# An antibody interface on the PLAT domain of rat ALOX15B

## The starting design

The starting design was an antibody Fv seated against the loops and a short helix of the PLAT domain of rat polyunsaturated fatty acid lipoxygenase ALOX15B. All structures and binding outcomes here were computed, and none was measured.

Target sequence: AKFRVRVSTGEACGAGTWDKVSVSIVGTHGESPLVPLDHLGKEFSAGAEEDFEVTLPQDVGTVLMLRIHKAPPEAPLPLLSFPPDAWYCRWFELEWLPGAALRFPCYQWLEGAGELVLREGAAK

Starting design: VH: EVQLVQSGAEVKKPGESLKISCKGSGYTFTRSFIGWVRQMPGKGLEWMGIIQFFRSQTRYSPSFQGQVTISADKSITTAYLQWSSLKASDTAMYYCARVDDEDEPFYWGQGTLVTVSS VL: DIVMTQTPLSSPVTLGQPASISCRSSQSLLDKDGINLLSWLQQRPGQPPRLLIYDASTRFSGVPDRFSGSGAGTDFTLKISRVEAEDVGVYYCMQLGDVPVTFGGGTKVEIK

Computed backbone of the complex, before any changes:
């Protein structure tokens, strides 16, 4: 299955993240593997709204939740290894058909590395 | 093409402060790191530290921790190396080097000669 | 700190003849992916260092193929197959396997 994932980062100074962000899609038929949200030029900068294409190997059925994972990137060199930073995530949006989108409100700081589960909200 | 242009040579007396610069161009610096390297006269190379532009986070070599301040101004793609009180032993050539988190490991600036003498 | 021992200290070479520079680290420079985190730098007289070889054996863009790197773990070699006049300068190995980054003491290549 193919999805468009849109991610909104807060506008406050320091809201962006250098860390790697990954998502898994939880549906009625199970949970997908974690998929890194990576494309040429992505930055998760303050105020950004960025789109990612996610292709799942298996059908998850009706989408129920998103699992968000944030961790420091693997550094190719030890001198580039820095601690995880904080990220203010406003929301995720998941779309698999034009005009058929689900919004997942977050509106919180993800401080450091960790994982968060988001449920669909009414704010579209 | 990547270019790193450092500020000009400095002649200072012990106890004076100094801030030298390294301006980058020809690349997007939000994903870049700038390292600083010292070369004392007639000697080899010494790594001083590195700064990540995205959040202005720094790492210092233990030998230089507390001796210098590394900082950056990403709006003008410039990194800085700063002393609050120079010593004669700070006389050296100072190089900046760009380090990338991808495939382009090192580009070097032209160097800034700092001379500290009474 | 990883200690880098570089030999020889000086390598006078006849034009067109080979030169070989050795670098030994106090600890293995092999990372978890099998990459040897060792670079070779050239510093011509009056110039900044420039990168020649990274990952022990990969030539950087624009570096002539007469420069080659080899070795693994703790023992590494830079070779210049046919020394040219522009190859005069000081060569350093640089380890990126652990912080702080450390360098060999340098090898001066000069024409006899």
């Amino acid at each position: 299955a193919k999805f468009r994932v849109r991610v909104s980062t807060g506008e406050a100074c320091g809201a962006g993240t250098w860390d790697k962000v990954s998502v898994s899609i939880v549906g009625t038929h199970g949970e997908s593997p974690l998929v890194p949200l990576d494309h040429l030029g992505k930055e998760f900068s303050a105020g950004a709204e960025e789109d990612f294409e996610v292709t799942l190997p298996q059908d998850v059925g009706t989408v129920l939740m998103l699992r968000i994972h944030k961790a420091p990137p693997e550094a190719p060199l030890p001198l580039l290894s820095f601690p995880p930073d904080a990220w203010y995530c406003r929301w995720f949006e998941l779309e698999w058909l034009p005009g058929a989108a689900l919004r997942f409100p977050c509106y919180q700081w993800l401080e450091g590395a960790g994982e968060l589960v988001l449920r669909e909200g009414a704010a579209k | 093409e990547v270019q790193l242009v450092q500020s000009g040579a400095e002649v200072k007396k012990p106890g004076e402060s100094l801030k030298i610069s390294c301006k980058g161009s020809g690349y997007t610096f939000t994903r870049s790191f700038i390292g600083w390297v010292r070369q004392m006269p007639g000697k080899g190379l010494e790594w001083m530290g590195i700064i990540q532009f995205f959040r202005s986070q720094t790492r210092y070599s233990p030998s230089f921790q507390g001796q210098v301040t590394i900082s950056a101004d990403k709006s003008i793609t410039t990194a800085y190396l700063q002393w609050s009180s120079l010593k004669a032993s700070d006389t050296a050539m100072y190089y900046c080097a760009r380090v990338d988190d991808e495939d382009e490991p090192f580009y070097w600036g032209q160097g800034t000669l700092v001379t500290v003498s009474s | 700190d990883i200690v880098m021992t570089q030999t020889p200290l000086s390598s006078p070479v006849t034009l067109g003849q080979p030169a070989s520079i050795s670098c030994r680290s106090s600890q293995s420079l092999l990372d978890k992916d099998g990459i040897n985190l060792l670079s070779w730098l050239q510093q011509r007289p009056g110039q900044p260092p420039r990168l020649l070889i990274y990952d022990a054996s990969t030539r950087f863009s624009g570096v002539p193929d007469r420069f080659s790197g080899s070795g693994a773990g703790t023992d590494f070699t830079l070779k210049i197959s046919r020394v040219e006049a522009e190859d005069v300068g000081v060569y350093y190995c640089m380890q990126l396997g652990d912080v702080p980054v450390t360098f060999g003491g340098g090898t001066k290549v000069e024409i006899k």

Residues are numbered sequentially along each chain, without an antibody numbering scheme.

Heavy-chain R31, F33, Q52 and F54 surrounded target W18, while heavy-chain F33, Q52, Q57 and R59 met target F82. Nonpolar side chains from both antibody chains covered the target's hydrophobic L77–L80 stretch. Heavy-chain R55 formed a salt bridge with target D85 and hydrogen bonds to the backbone of target G14, G16 and A86. Each mutant was built from, and compared with, the best design at that point, termed the parent sequence.

## The heavy-chain face around target W18, L80 and F82

The first mutant was heavy-chain R31→Q + Q57→W + D101→Q. R31 had rested on target W18 near the like-charged K42, Q57 had touched target F82, and D101 had grazed target W18, P76 and L80. For this mutant, binding was expected to be on par with the parent sequence's. The tryptophan spread across target F82, P83 and D85, but heavy-chain Q31 scarcely reached target W18, so gains and losses may have cancelled.

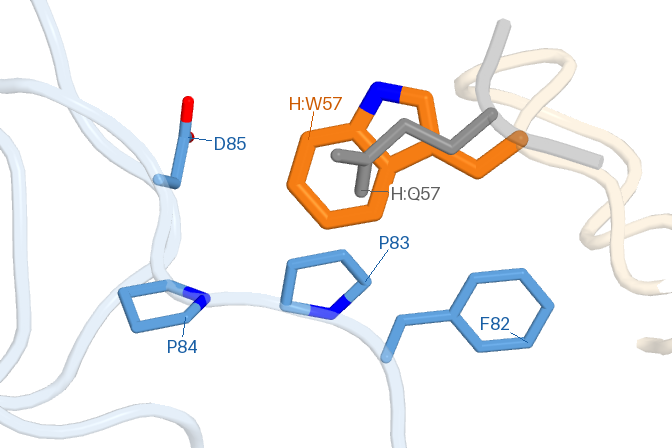
Heavy-chain Q57→W beside target F82, P83, P84 and D85, with the old side chain in gray, the new one in orange and target residues in blue. Only one of the repeated predictions is pictured each time, with dashes for its possible hydrogen bonds; only those that persist from model to model count as bonds in the text.

Heavy-chain R55→K + V99→A + light-chain V101→P altered the partners of target D85, L80 and L79, respectively. The model estimated that these edits did not change binding. Lysine kept the salt bridge and backbone hydrogen bonds, and alanine and proline still touched their leucines, suggesting that each preserved the chemistry needed.

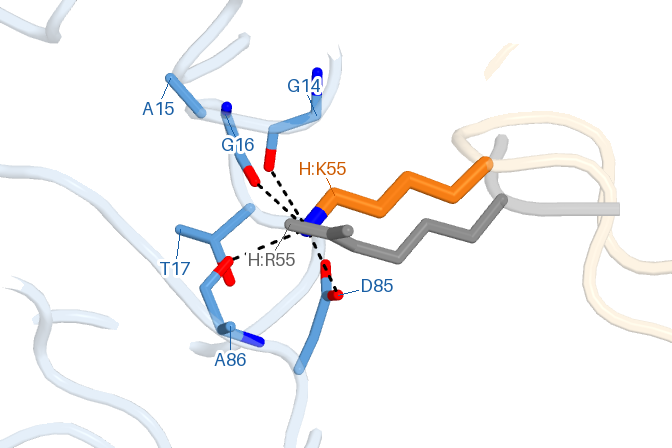
Heavy-chain R55→K among target G14–T17, D85 and A86.

In heavy-chain T28→K + T30→R + V99→L, T28 had lacked a steady partner, T30 had hydrogen-bonded to target E43, and V99 had touched target L80. This mutant was predicted to come out behind the parent sequence. It could not be placed reliably on the target, so contacts could not identify the responsible edit.

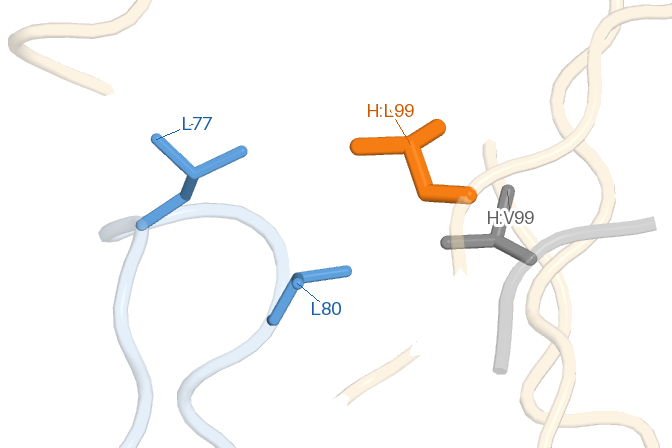
Heavy-chain V99→L near target L77 and L80.

Heavy-chain F33→Y added a hydroxyl to a ring lying against target W18, L80 and F82. Expected binding was about equal to the parent sequence's. Tyrosine retained target L80 and F82 but lost W18, which heavy-chain R55 now touched, perhaps in compensation.

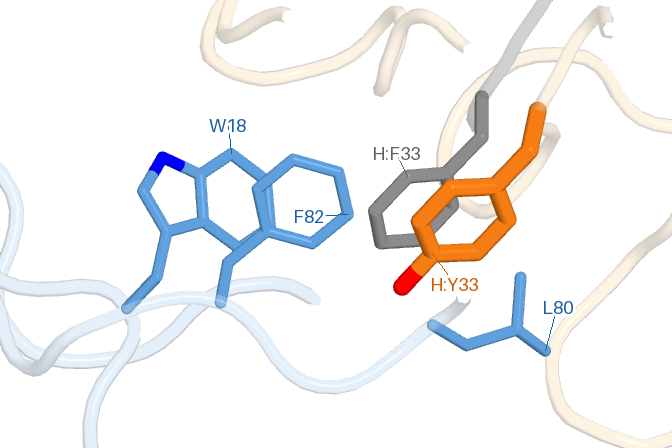
Heavy-chain F33→Y with target W18, L80 and F82.

## CDR-H2 and the target backbone around D85

The next mutant combined heavy-chain R55→D + V99→Y + light-chain D98→F. R55 had linked target D85 and the nearby backbone, V99 had met target L80, and D98 had brushed target P78. The model estimated that the combination greatly diminished binding. No trustworthy arrangement of the complex emerged. Aspartate was a plausible cause, since its side chain would repel target D85 and could not donate hydrogen bonds to backbone carbonyls, but its effect was not isolated.

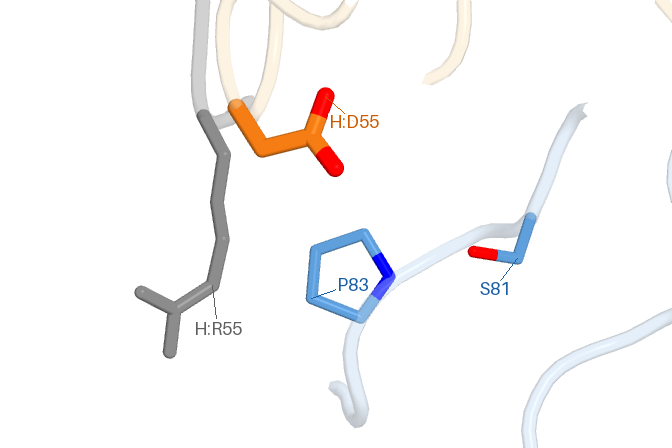
Heavy-chain R55→D near target S81 and P83, with the old binder laid onto the new pose.

Heavy-chain Q57→R replaced a glutamine resting on target F82. This mutant was predicted to come out ahead of the parent sequence, and took its place. Arginine kept that contact and added a hydrogen bond to the backbone of target P83. Its length probably let it lie along the aromatic ring while delivering a donor to the backbone beyond.

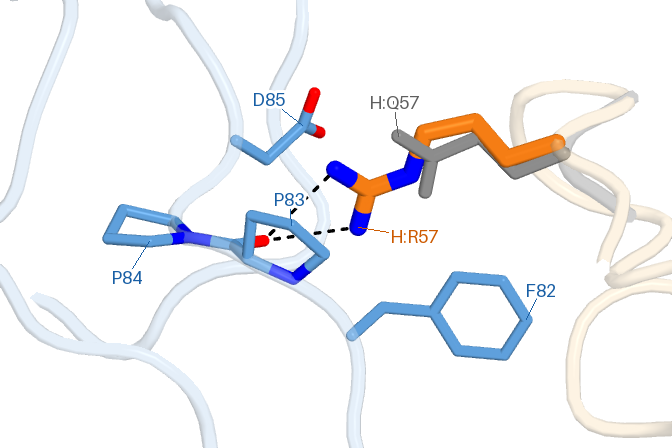
Heavy-chain Q57→R beside target F82, P83, P84 and D85.

Heavy-chain R31→K + R55→H + E104→F changed residues that touched, respectively, target W18, the site around target D85, and target L77. Binding was expected to be weaker than the parent sequence's. Lysine found no steady partner, while phenylalanine touched target P76 and L77. Histidine hydrogen-bonded to target D85 and the W18 backbone, but the salt bridge and original backbone bonds disappeared, a loss that may have outweighed the new packing.

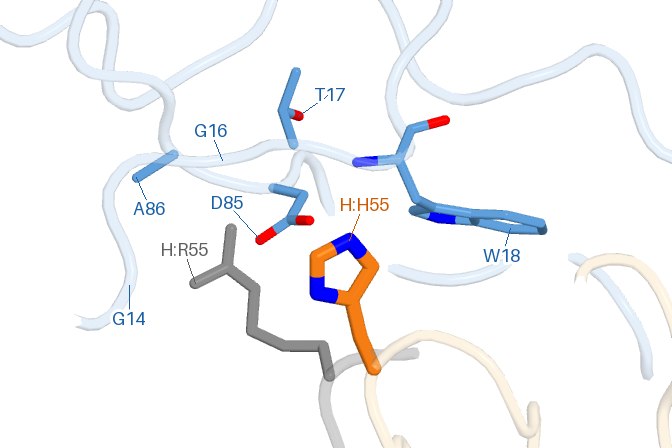
Heavy-chain R55→H among target G14, G16, T17, W18, D85 and A86.

## CDR-H3 and the target's proline- and leucine-rich stretch

In heavy-chain R55→K + V99→Y + D101→L, the original residues had engaged target D85 and the nearby backbone, target L80, and target W18, respectively. The model estimated that these edits boosted binding, and all were carried forward. Lysine preserved the polar network, tyrosine lay on target L80, and leucine reached target W18, P73, A75 and L80. Replacing a carboxylate with a hydrocarbon plausibly suited this nonpolar patch, although the gain belonged to the edits jointly. Tyrosine's presence here also argued against it as the sole cause of the earlier large decline.

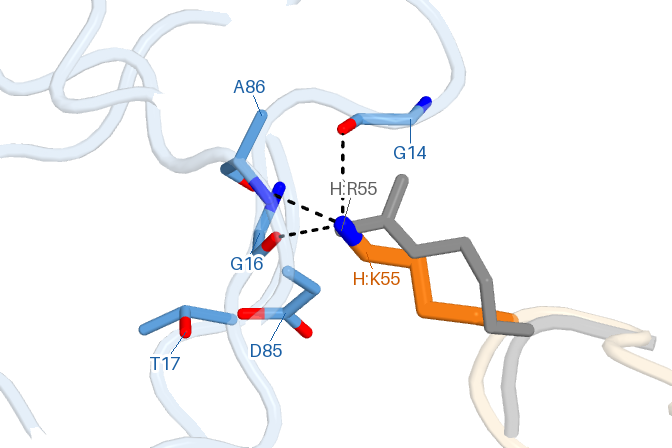
Heavy-chain R55→K with target G14, G16, T17, D85 and A86.

Heavy-chain E102→D + D103→E + E104→S altered acidic residues that had no persistent target contact. This mutant was predicted to finish level with the parent sequence, which was retained. The replacements also stayed clear of the target, probably explaining the tolerance.

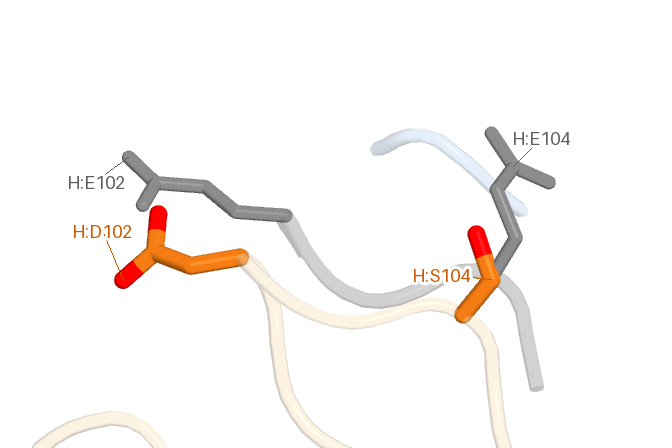
Heavy-chain E102→D + E104→S, with no target residue close enough to be drawn.

Heavy-chain S32→I + E102→D + E104→S revisited two of those unengaged positions and a serine that had grazed target W18. Expected binding fell below the parent sequence's. Isoleucine likewise only grazed W18, and the contacts offered no clear explanation. Because the other edits had been tolerated in the preceding mutant, suspicion fell on the bulkier, branched isoleucine, which may have disturbed CDR-H1.

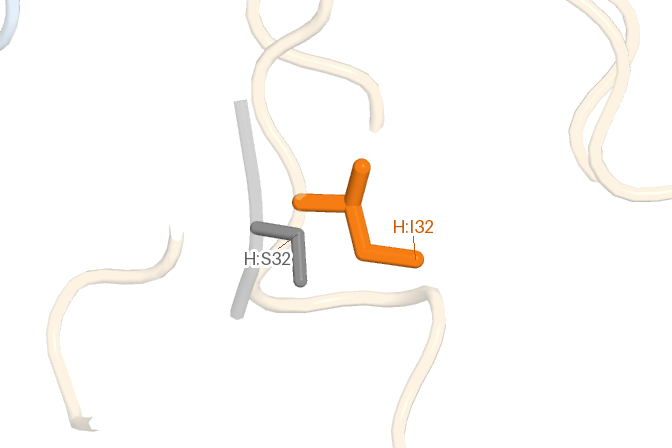
Heavy-chain S32→I, with no target residue near enough to be shown.

In heavy-chain D103→E + E104→T + light-chain D98→E, the heavy-chain residues had lacked steady partners and the light-chain aspartate had skimmed target P78. The model estimated essentially unchanged binding, and the edits were not kept. The new side chains only brushed target L77 or P78, consistent with positions at the rim of the interface.

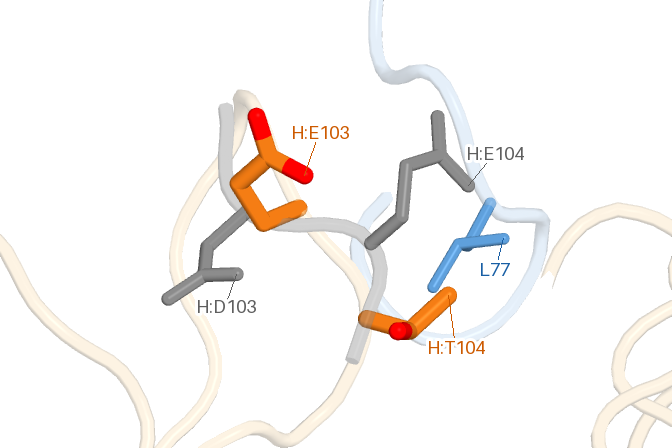
Heavy-chain D103→E + E104→T near target L77.

Heavy-chain D100→E + D103→E + light-chain V101→P followed. D100 had lightly touched target L80, D103 had no stable partner, and V101 had rested on target L79. This mutant was predicted to come out slightly ahead, and became the parent sequence. Each replacement reproduced its predecessor's contacts, leaving the small gain unexplained.

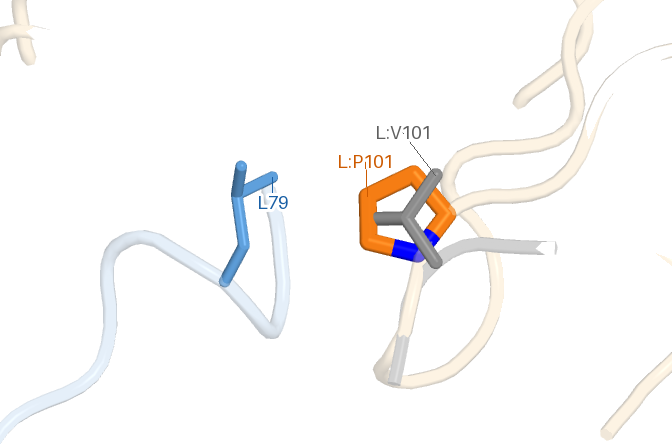
Light-chain V101→P beside target L79.

## The heavy-chain rim and core

Heavy-chain T28→S trimmed a residue with no lasting target contact. Binding was expected to match the parent sequence's, and threonine was retained. Serine was equally unengaged, and the contact shifts elsewhere apparently had little net effect.

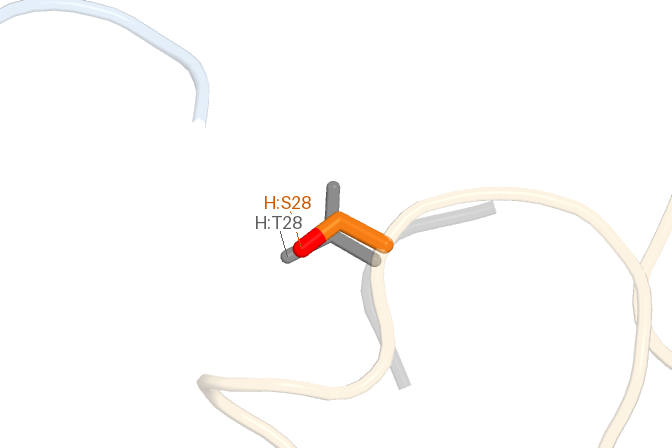
Heavy-chain T28→S, with no target residue within drawing range.

Heavy-chain Y99→I replaced a ring that now lay against target L79 and L80. The model estimated that this edit diminished binding. Isoleucine touched only L80, suggesting that tyrosine's reach across both leucines mattered in this background.

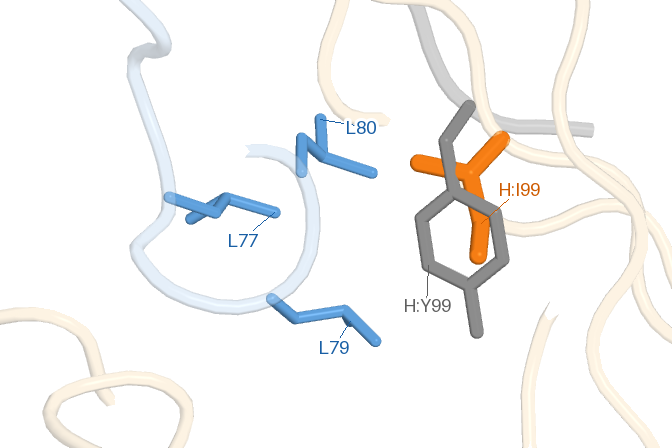
Heavy-chain Y99→I with target L77, L79 and L80.

Heavy-chain Q52→F changed a glutamine nestled against target W18 and F82. This mutant was predicted to come out far behind the parent sequence. Phenylalanine kept W18 but lost F82, while heavy-chain F33 lost target W18 and heavy-chain W47 lost target L79. The rigid ring probably fitted poorly in this crowded space and unsettled its neighbours.

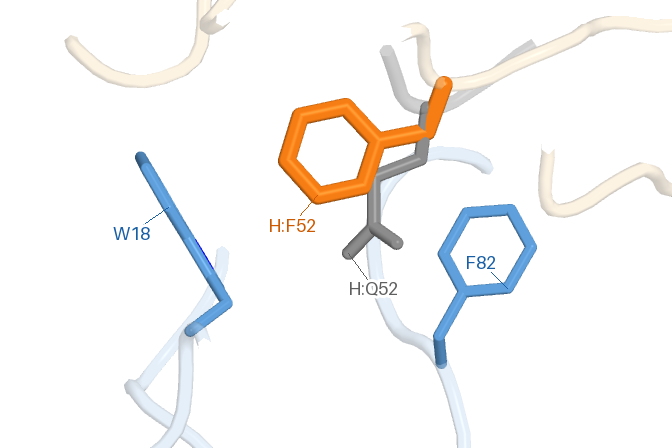
Heavy-chain Q52→F with target W18 and F82.

## The interface as a whole

The best design carried heavy-chain R55→K + Q57→R + V99→Y + D100→E + D101→L + D103→E + light-chain V101→P. It was predicted to bind far better than the starting design, with moderate confidence in the modelled interface.

Final design: VH: EVQLVQSGAEVKKPGESLKISCKGSGYTFTRSFIGWVRQMPGKGLEWMGIIQFFKSRTRYSPSFQGQVTISADKSITTAYLQWSSLKASDTAMYYCARYELEEEPFYWGQGTLVTVSS VL: DIVMTQTPLSSPVTLGQPASISCRSSQSLLDKDGINLLSWLQQRPGQPPRLLIYDASTRFSGVPDRFSGSGAGTDFTLKISRVEAEDVGVYYCMQLGDVPPTFGGGTKVEIK

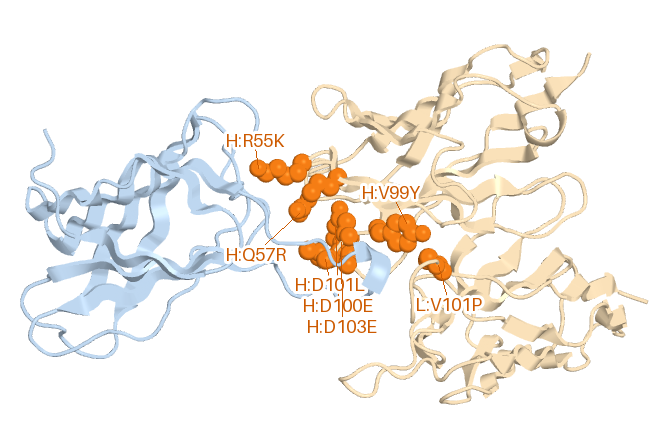
The final complex, with the target in pale blue, the binder in pale orange and side chains differing from the start as orange spheres.

The predictions favored nonpolar coverage of the target's hydrophobic surface, bordered by hydrogen-bond donors. On the heavy chain, this meant aromatics at 33 and 54 and glutamine at 52 around target W18, tyrosine at 99 across target L79 and L80, and, as part of a joint gain, leucine at 101. Heavy-chain W47 and I50 and light-chain L37, L96, V99 and P101 completed the cover over target L77–L79. Long basic side chains suited the target's exposed backbone: lysine or arginine at heavy-chain 55 beside target D85, and arginine at heavy-chain 31, 57 and 59. Heavy-chain 102–104 tolerated modest polar changes.

The predictions most directly disfavored phenylalanine at heavy-chain 52 and isoleucine in place of heavy-chain Y99. Less certainly, because the edits came in groups, they argued against aspartate or histidine at heavy-chain 55, isoleucine at heavy-chain 32, and basic residues at heavy-chain 28 and 30 combined with leucine at 99.